Researcher: The target is a DUF6933 domain-containing protein from Pygmaiobacter massiliensis, or possibly one domain of it: MQFGLTIPLQRFLHIKTLCYGEPLDTLYCWDLHKILLHGEPSLLAVHCASRFTFALYAMSVADWDNLNVIAYSGIERSLLEAAIPQEAICNYLERAGTPQQTKTHGRREVAYLNRAWDDVTALDYTVDVEQQWQTLLNHSVNEIPCRCAAREQKASAFEHLAALLQY

The starting design is a 68-residue minibinder: SELEEQLEAIEAVLEVLRARLKALEERAKSASEEEREELIDEELDVLEQKFVARDAEQEVREEMKRRQ

Structure prediction before any mutation:
């Protein structure tokens, strides 16, 4: 599994230099960015293949120090809330392997991340300030019809993710 | 104010980056295979600069809210 970190996120975490990862199926790649929701440093994560998006509100210093663990847990919860069968989730995470941090995954993927940032910002009124996981925000952003690289049809990111993960 | 001037400067940078991206997209329409690879790398660099500028914009806007 690869976590592509934007340049601003690398600077925020005091990471000096990351490399591009080895070529990997975008199914196992996520791009990560730091955004401000209600003034709080929050994680934005976008799946490179499906454009599936989640936000984690108000990440603590400890959460940022454990970014790989926190983002990995967010991915697992995303798959659960997308109603992906438990066996398919386990197979995905096993094939994805241990997360490593890399540069972001390309022009198209960075464009997806920019759009997700716009969409999440437009939905900032849905933020539940009592929760890190944003059930309503994450559901709402993933219902917006879009196209992804792997699928020509305009559909929700829920539909894209389910189609790409089904075996 | 100083913060408003910072926002104006950041918006000017964002406008330049949008124009550069549009110009690169126009060049890509008639690019050779070798030129296309260089254009992809240049487009990515412009998009990364856009992320840096958007991050600075968001920090300035939040600071303006705090001073309200």

How does it sit?

Modeller: Its second helix lies across target helices, strands and loops, running from the target's R107, past P8, N114 and W117, to L36 and G39. All structures and binding effects here come from computation, not measurement.

Researcher: The binder's E43 packs against target R107 and forms a salt bridge with it. Would E43→M likely compromise the binder's hold?

Modeller: Yes, the hold probably weakens, and no reliable pose emerges. Methionine keeps a long side chain but has no charge, so losing the salt bridge is the likely cost.

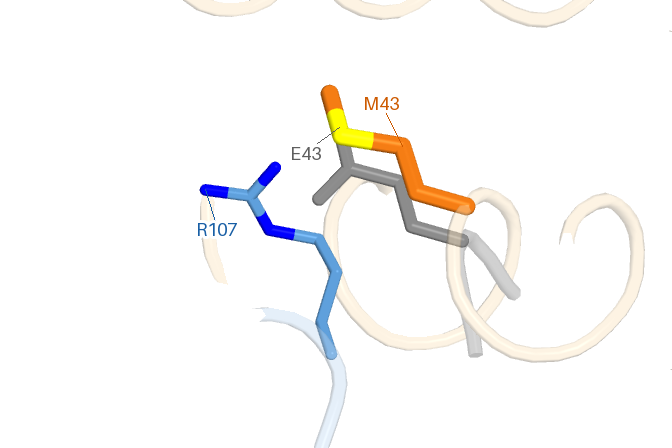
E43→M near target R107, with the old side chain gray, the new one orange and target residues blue. Only one of the repeated predictions is pictured each time, with dashes for its possible hydrogen bonds; the text goes by what most predictions agree on, which may be fewer bonds.

Researcher: Suppose L21→K is introduced in the binder's first helix, where the leucine makes no lasting target contact. What happens to binding?

Modeller: Probably little change. Lysine finds no stable contact either, consistent with a position outside the interface. We keep the starting design.

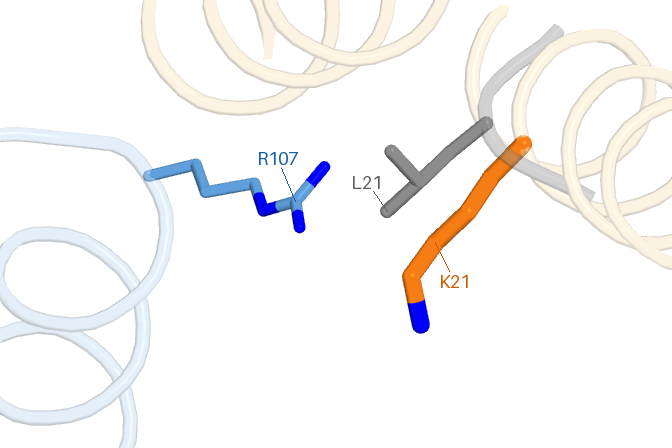
L21→K, shown with target R107.

Researcher: Binder L44 rests on target R107 and V110, K50 grazes N114, and F51 nestles among T6, P8, H33, V110, L113, N114 and W117. Assess whether L44→R/K50→R/F51→R damages binding.

Modeller: It does; predicted binding suffers, and the placement becomes uncertain. Arginine could be repelled by target R107 or hard to bury in F51's place, but the swaps can't be judged separately.

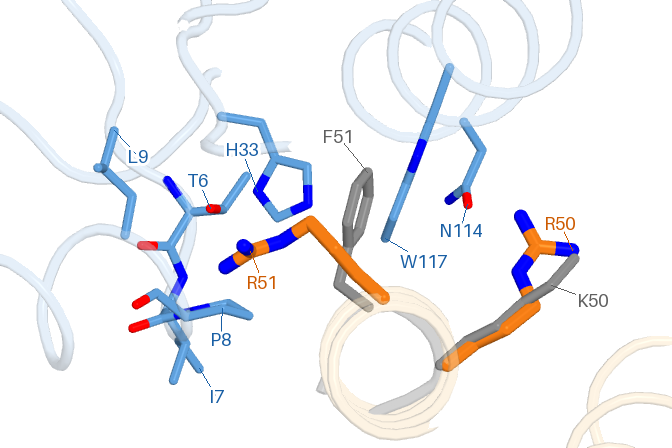
F51→R/K50→R laid onto the earlier pose, with target T6, P8, H33, N114 and W117.

Researcher: Would F51→E alone, in that pocket between target P8, V110 and W117, likely compromise the hold?

Modeller: Yes, it likely loosens, with no dependable pose. Burying a carboxylate among largely nonpolar groups costs it its surrounding water, which may explain the loss.

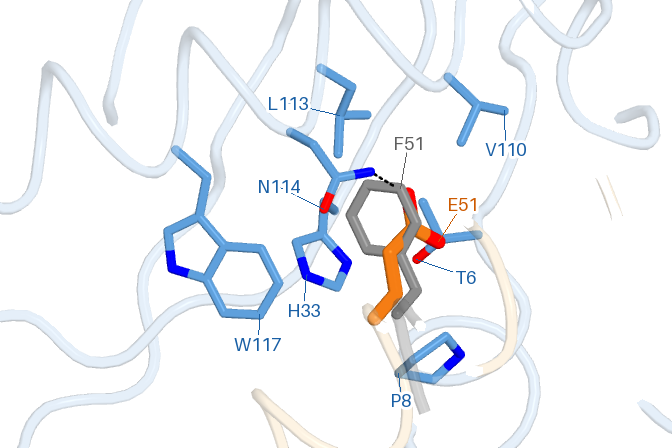
F51→E among target T6, P8, H33, V110, L113, N114 and W117.

Researcher: Suppose F51→A replaces the ring that meets target L113 and W117. What happens?

Modeller: Binding probably weakens, and the binder has no well-defined position. Alanine is nonpolar, but its methyl group presumably leaves too much of the pocket empty.

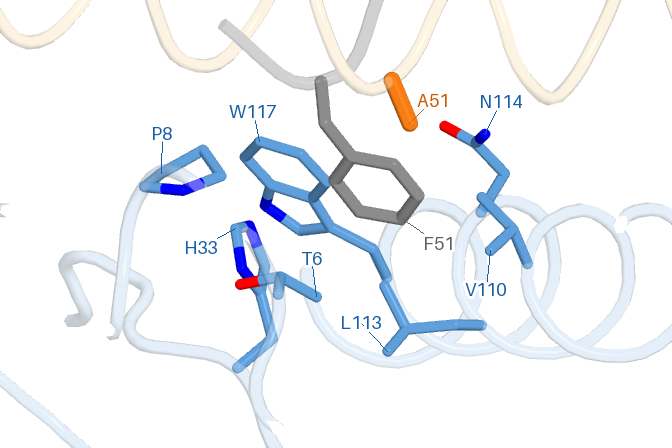
F51→A among target T6, P8, H33, V110, L113, N114 and W117.

Researcher: Assess whether L21→I/E43→F damages binding. Binder L21 lacks a regular partner, while E43 pairs with target R107.

Modeller: It does; modelled binding declines, without a trustworthy pose. I suspect the missing negative charge, since methionine at 43 also fares worse, though this round doesn't isolate either swap.

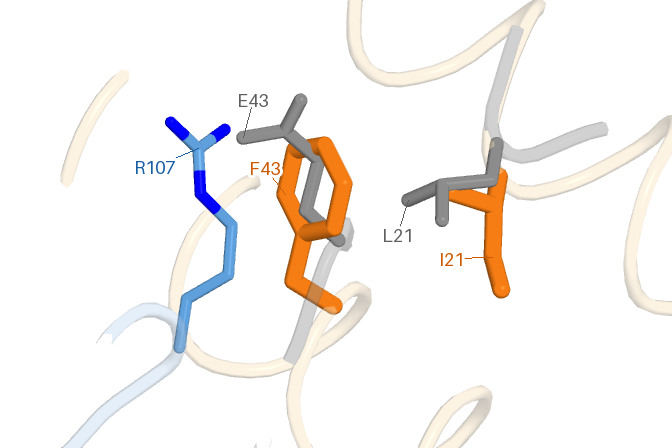
E43→F/L21→I, shown with target R107.

Researcher: Binder Q58 lies against target I35, L36 and W117, and hydrogen-bonds to the L36 backbone. Would Q58→G likely compromise the hold?

Modeller: Yes, a weaker hold is expected, and the pose is unresolved. Glycine has no side chain to supply that packing or bond, and it may also loosen the helix.

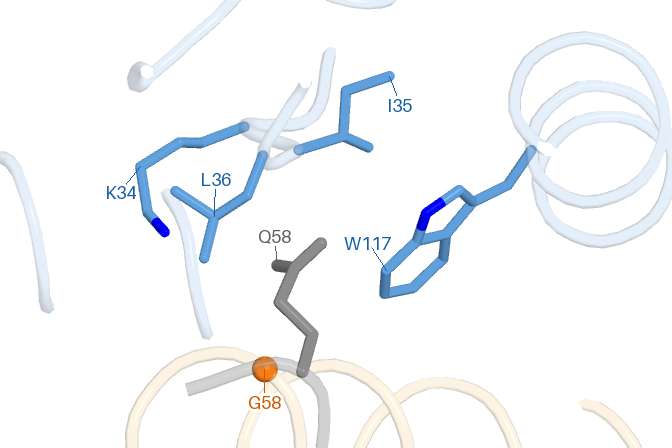
Q58→G beside target K34, I35, L36 and W117.

Researcher: Suppose L44→Q replaces the leucine touching target R107 and V110. What happens to binding?

Modeller: Probably little change. Glutamine settles against target G106 instead, suggesting that this spot tolerates a polar side chain. The starting design remains the best design so far.

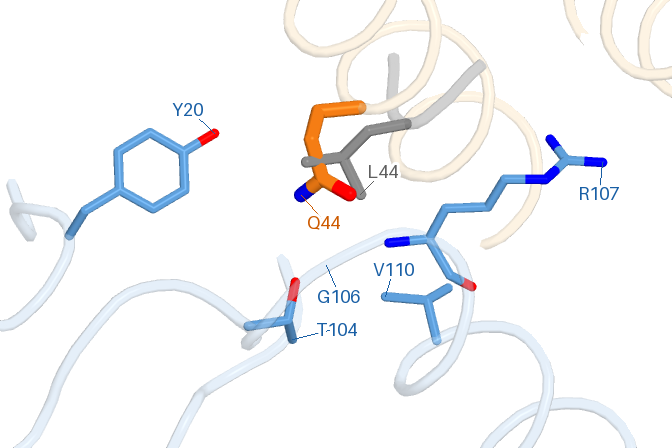
L44→Q near target Y20, T104, G106, R107 and V110.

Researcher: Assess whether F51→Y damages binding, in the pocket lined by target T6, H33 and W117.

Modeller: It does; computed binding drops, and no convincing pose appears. Tyrosine adds only a hydroxyl, so the pocket may lack room or a polar partner for it.

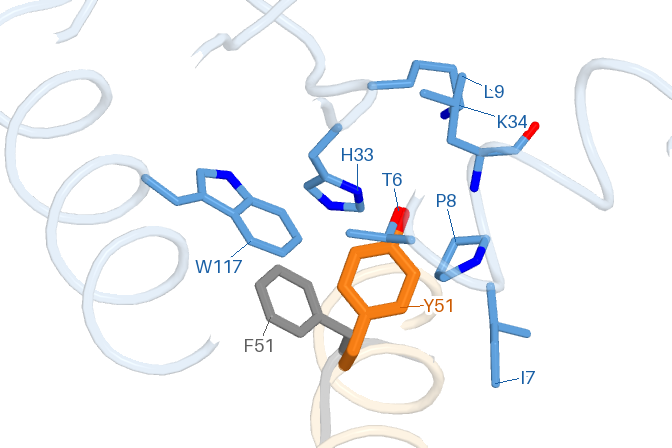
F51→Y laid onto the earlier pose, with target T6, P8, H33, K34 and W117.

Researcher: Binder I40 has no consistent target contact, and F51 occupies the pocket. Would I40→F/F51→L likely compromise the hold?

Modeller: Unlikely; the hold probably tightens greatly, making this the best design so far. F40 reaches target R107, where an aromatic face can suit arginine's flat, charged end. L51 packs against target T6, V110, L113, N114 and W117, perhaps fitting more comfortably than a rigid ring. Both swaps carry forward, and this round can't divide the credit.

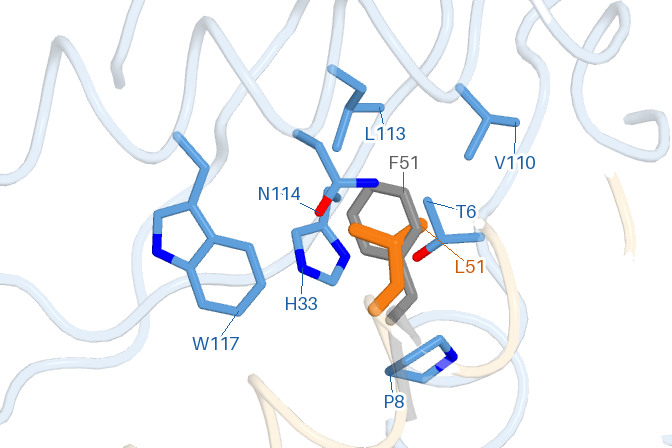
F51→L among target T6, P8, H33, V110, L113, N114 and W117.

Researcher: In that design, binder L44 contacts target G106, R107 and V110. Suppose L44→E is introduced. What happens?

Modeller: Binding likely improves, so E44 joins the best design so far. It hydrogen-bonds to target Y20 and the G106 backbone while packing against G106 and R107. Glutamine is about neutral in the starting design, so negative charge near R107 may matter, though the backgrounds differ.

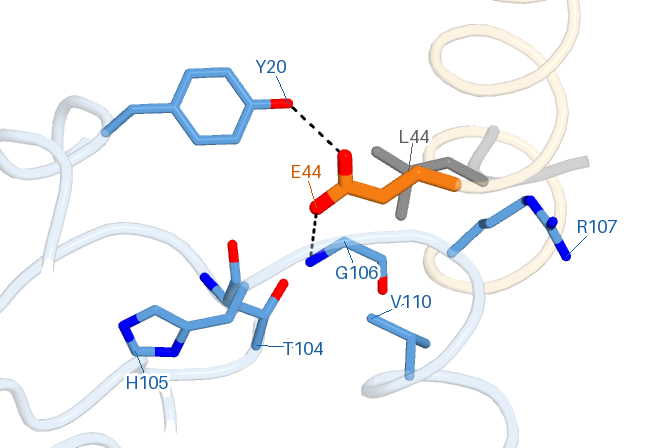
L44→E near target Y20, T104, H105, G106, R107 and V110.

Researcher: Binder E48 packs against target I7 and hydrogen-bonds to its backbone and to T104. Assess whether E48→H damages binding.

Modeller: It does; predicted binding suffers badly. Histidine keeps the I7 packing and T104 bond but loses the backbone bond, and binder E44 loses its bond to target Y20. Perhaps the ring can't adopt a suitable angle among these neighbours. We keep E48.

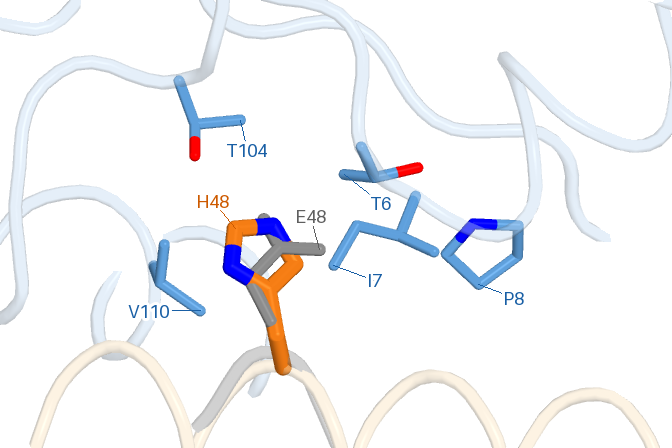
E48→H near target T6, I7, P8, T104 and V110.

Researcher: Binder L51 fills the pocket, R54 bonds to target N114, leans on W117 and salt-bridges D118, and Q58 grips the L36 strand. Would L51→W/R54→L/Q58→V likely compromise the hold?

Modeller: Yes, likely severely, with no credible pose. Tryptophan may overcrowd the pocket, while leucine and valine can't supply the polar bonds they replace. Any of these could contribute.

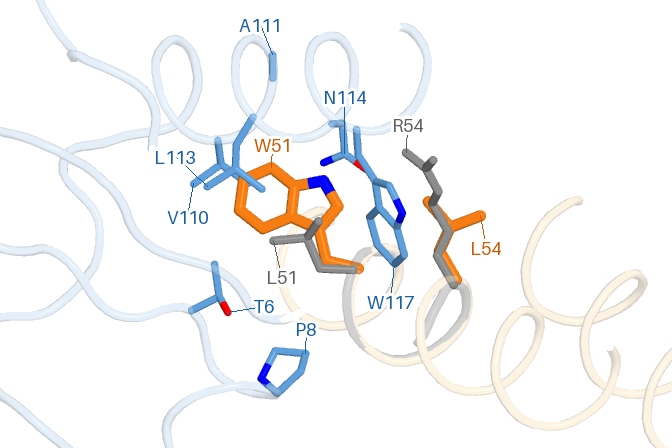
L51→W/R54→L laid onto the earlier pose, with target T6, P8, V110, L113, N114 and W117.

Researcher: Binder L47 touches target R107, V110 and A111, E48 bonds to I7 and T104, and V52 rests on I7 and P8. Suppose L47→G/E48→H/V52→H is introduced. What happens?

Modeller: Binding likely improves, and all three swaps enter the best design so far. G47's backbone hydrogen-bonds to target N114. H48 packs against target T6, I7 and T104 and bonds to the I7 backbone, while H52 only brushes P8 and R11.

Elsewhere, binder E44 trades its bond with target Y20 for one with T104, K50 packs against N114, and D55 bonds to H33, though L51 loses V110 and L113. Removing the bulk at 47 may let the helix settle so that histidine fits at 48. That is an inference, but H48's effect evidently depends on its neighbours.

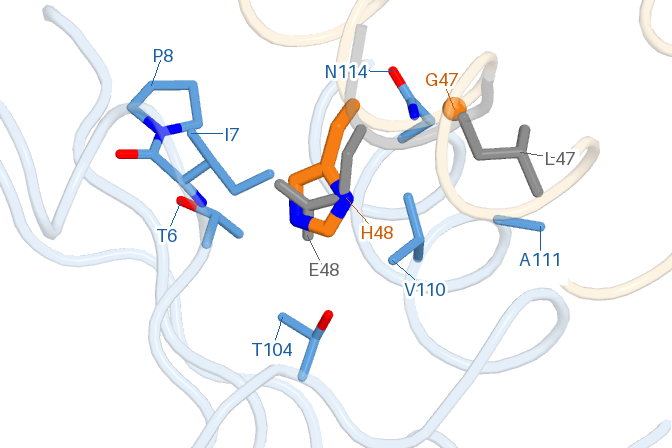
E48→H/L47→G near target T6, I7, P8, T104, V110, A111 and N114.

Researcher: Binder E62 sits against target G39. Assess whether E62→L damages binding.

Modeller: It doesn't; predicted binding is stable. Leucine makes the same contact, so charge seems unimportant at this edge. With no gain, E62 stays.

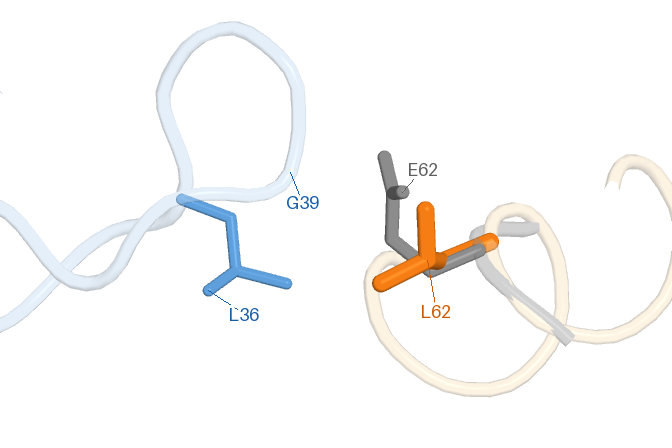
E62→L near target L36 and G39.

Researcher: Binder F40 lies against target R107. Would F40→V likely compromise the hold?

Modeller: Yes, it probably weakens. Valine still touches R107, so the contact alone doesn't explain the difference. A broad ring plausibly covers arginine better, supporting a role for F40 in the earlier paired gain. F40 stays.

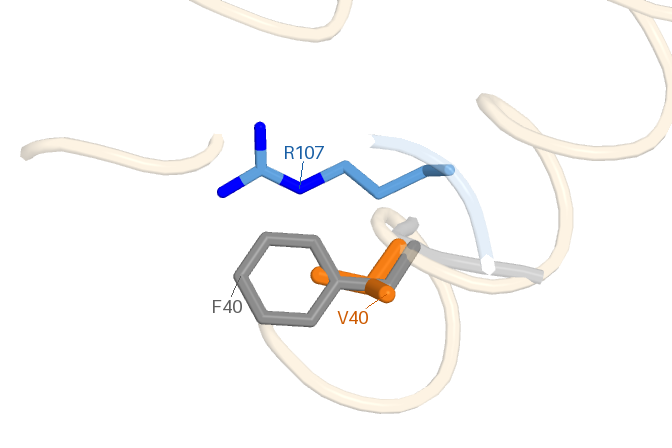
F40→V beside target R107.

Researcher: Binder D55 hydrogen-bonds to target H33. Suppose D55→F is introduced. What happens?

Modeller: Binding probably weakens sharply. F55 packs against target T6, P8, H33 and W117, but the binder shifts. Its F40 and E43 leave target R107, F40 meets R147 instead, and binder E25 and E37 form salt bridges with target R115 and R147, respectively. The bulky ring seems to force a poorer arrangement despite these new contacts.

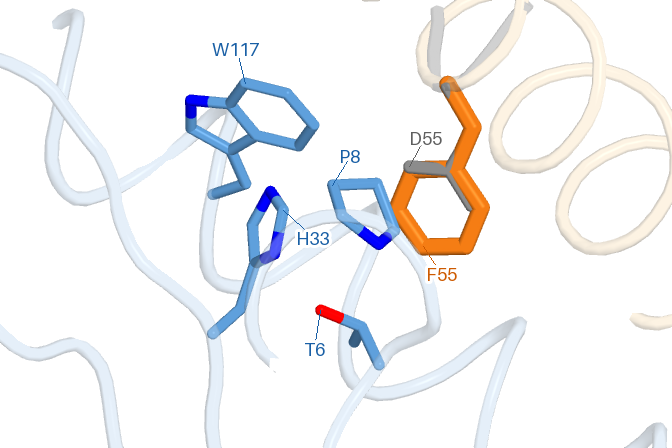
D55→F with the old binder laid onto the new pose, near target T6, P8, H33 and W117.

Researcher: Which design comes out best overall?

Modeller: The one carrying I40→F/L44→E/L47→G/E48→H/F51→L/V52→H. It has a confidently modelled interface and is predicted to bind far better than the start: SELEEQLEAIEAVLEVLRARLKALEERAKSASEEEREELFDEEEDVGHQKLHARDAEQEVREEMKRRQ

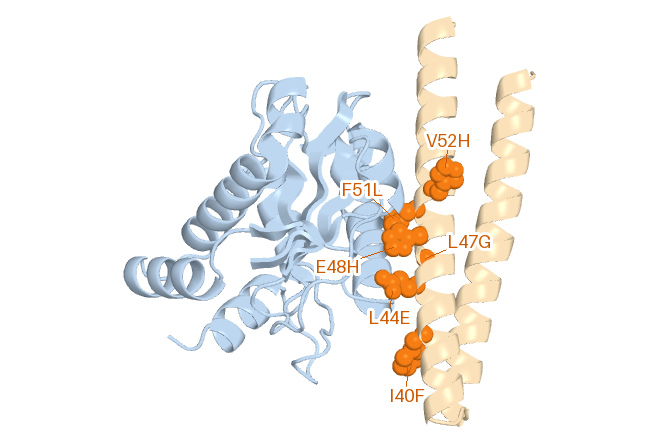
The final complex, with the target pale blue, the binder pale orange and changed side chains as orange spheres.

Researcher: What does this target want from a binder?

Modeller: The predictions favor one helix carrying the interface. Around target R107, they favor an aromatic ring at binder position 40 and glutamates at 43 and 44. In the pocket by target W117, they favor a medium-sized nonpolar residue at 51, with leucine preferred in combination with F40. Glycine at 47 and histidines at 48 and 52 are supported only as a set.

Further along, the favored design keeps binder R54 for target N114 and D118, though R54 is never changed alone, along with D55 for H33 and Q58 for the L36 backbone. Binder positions 21 and 62 look tolerant.

The predictions argue against removing the charge at 43, shrinking 40 to valine or 58 to glycine, adding H48 by itself, or putting a bulky ring at 55. At 51, they disfavor charge, a tiny side chain and tyrosine, and possibly tryptophan.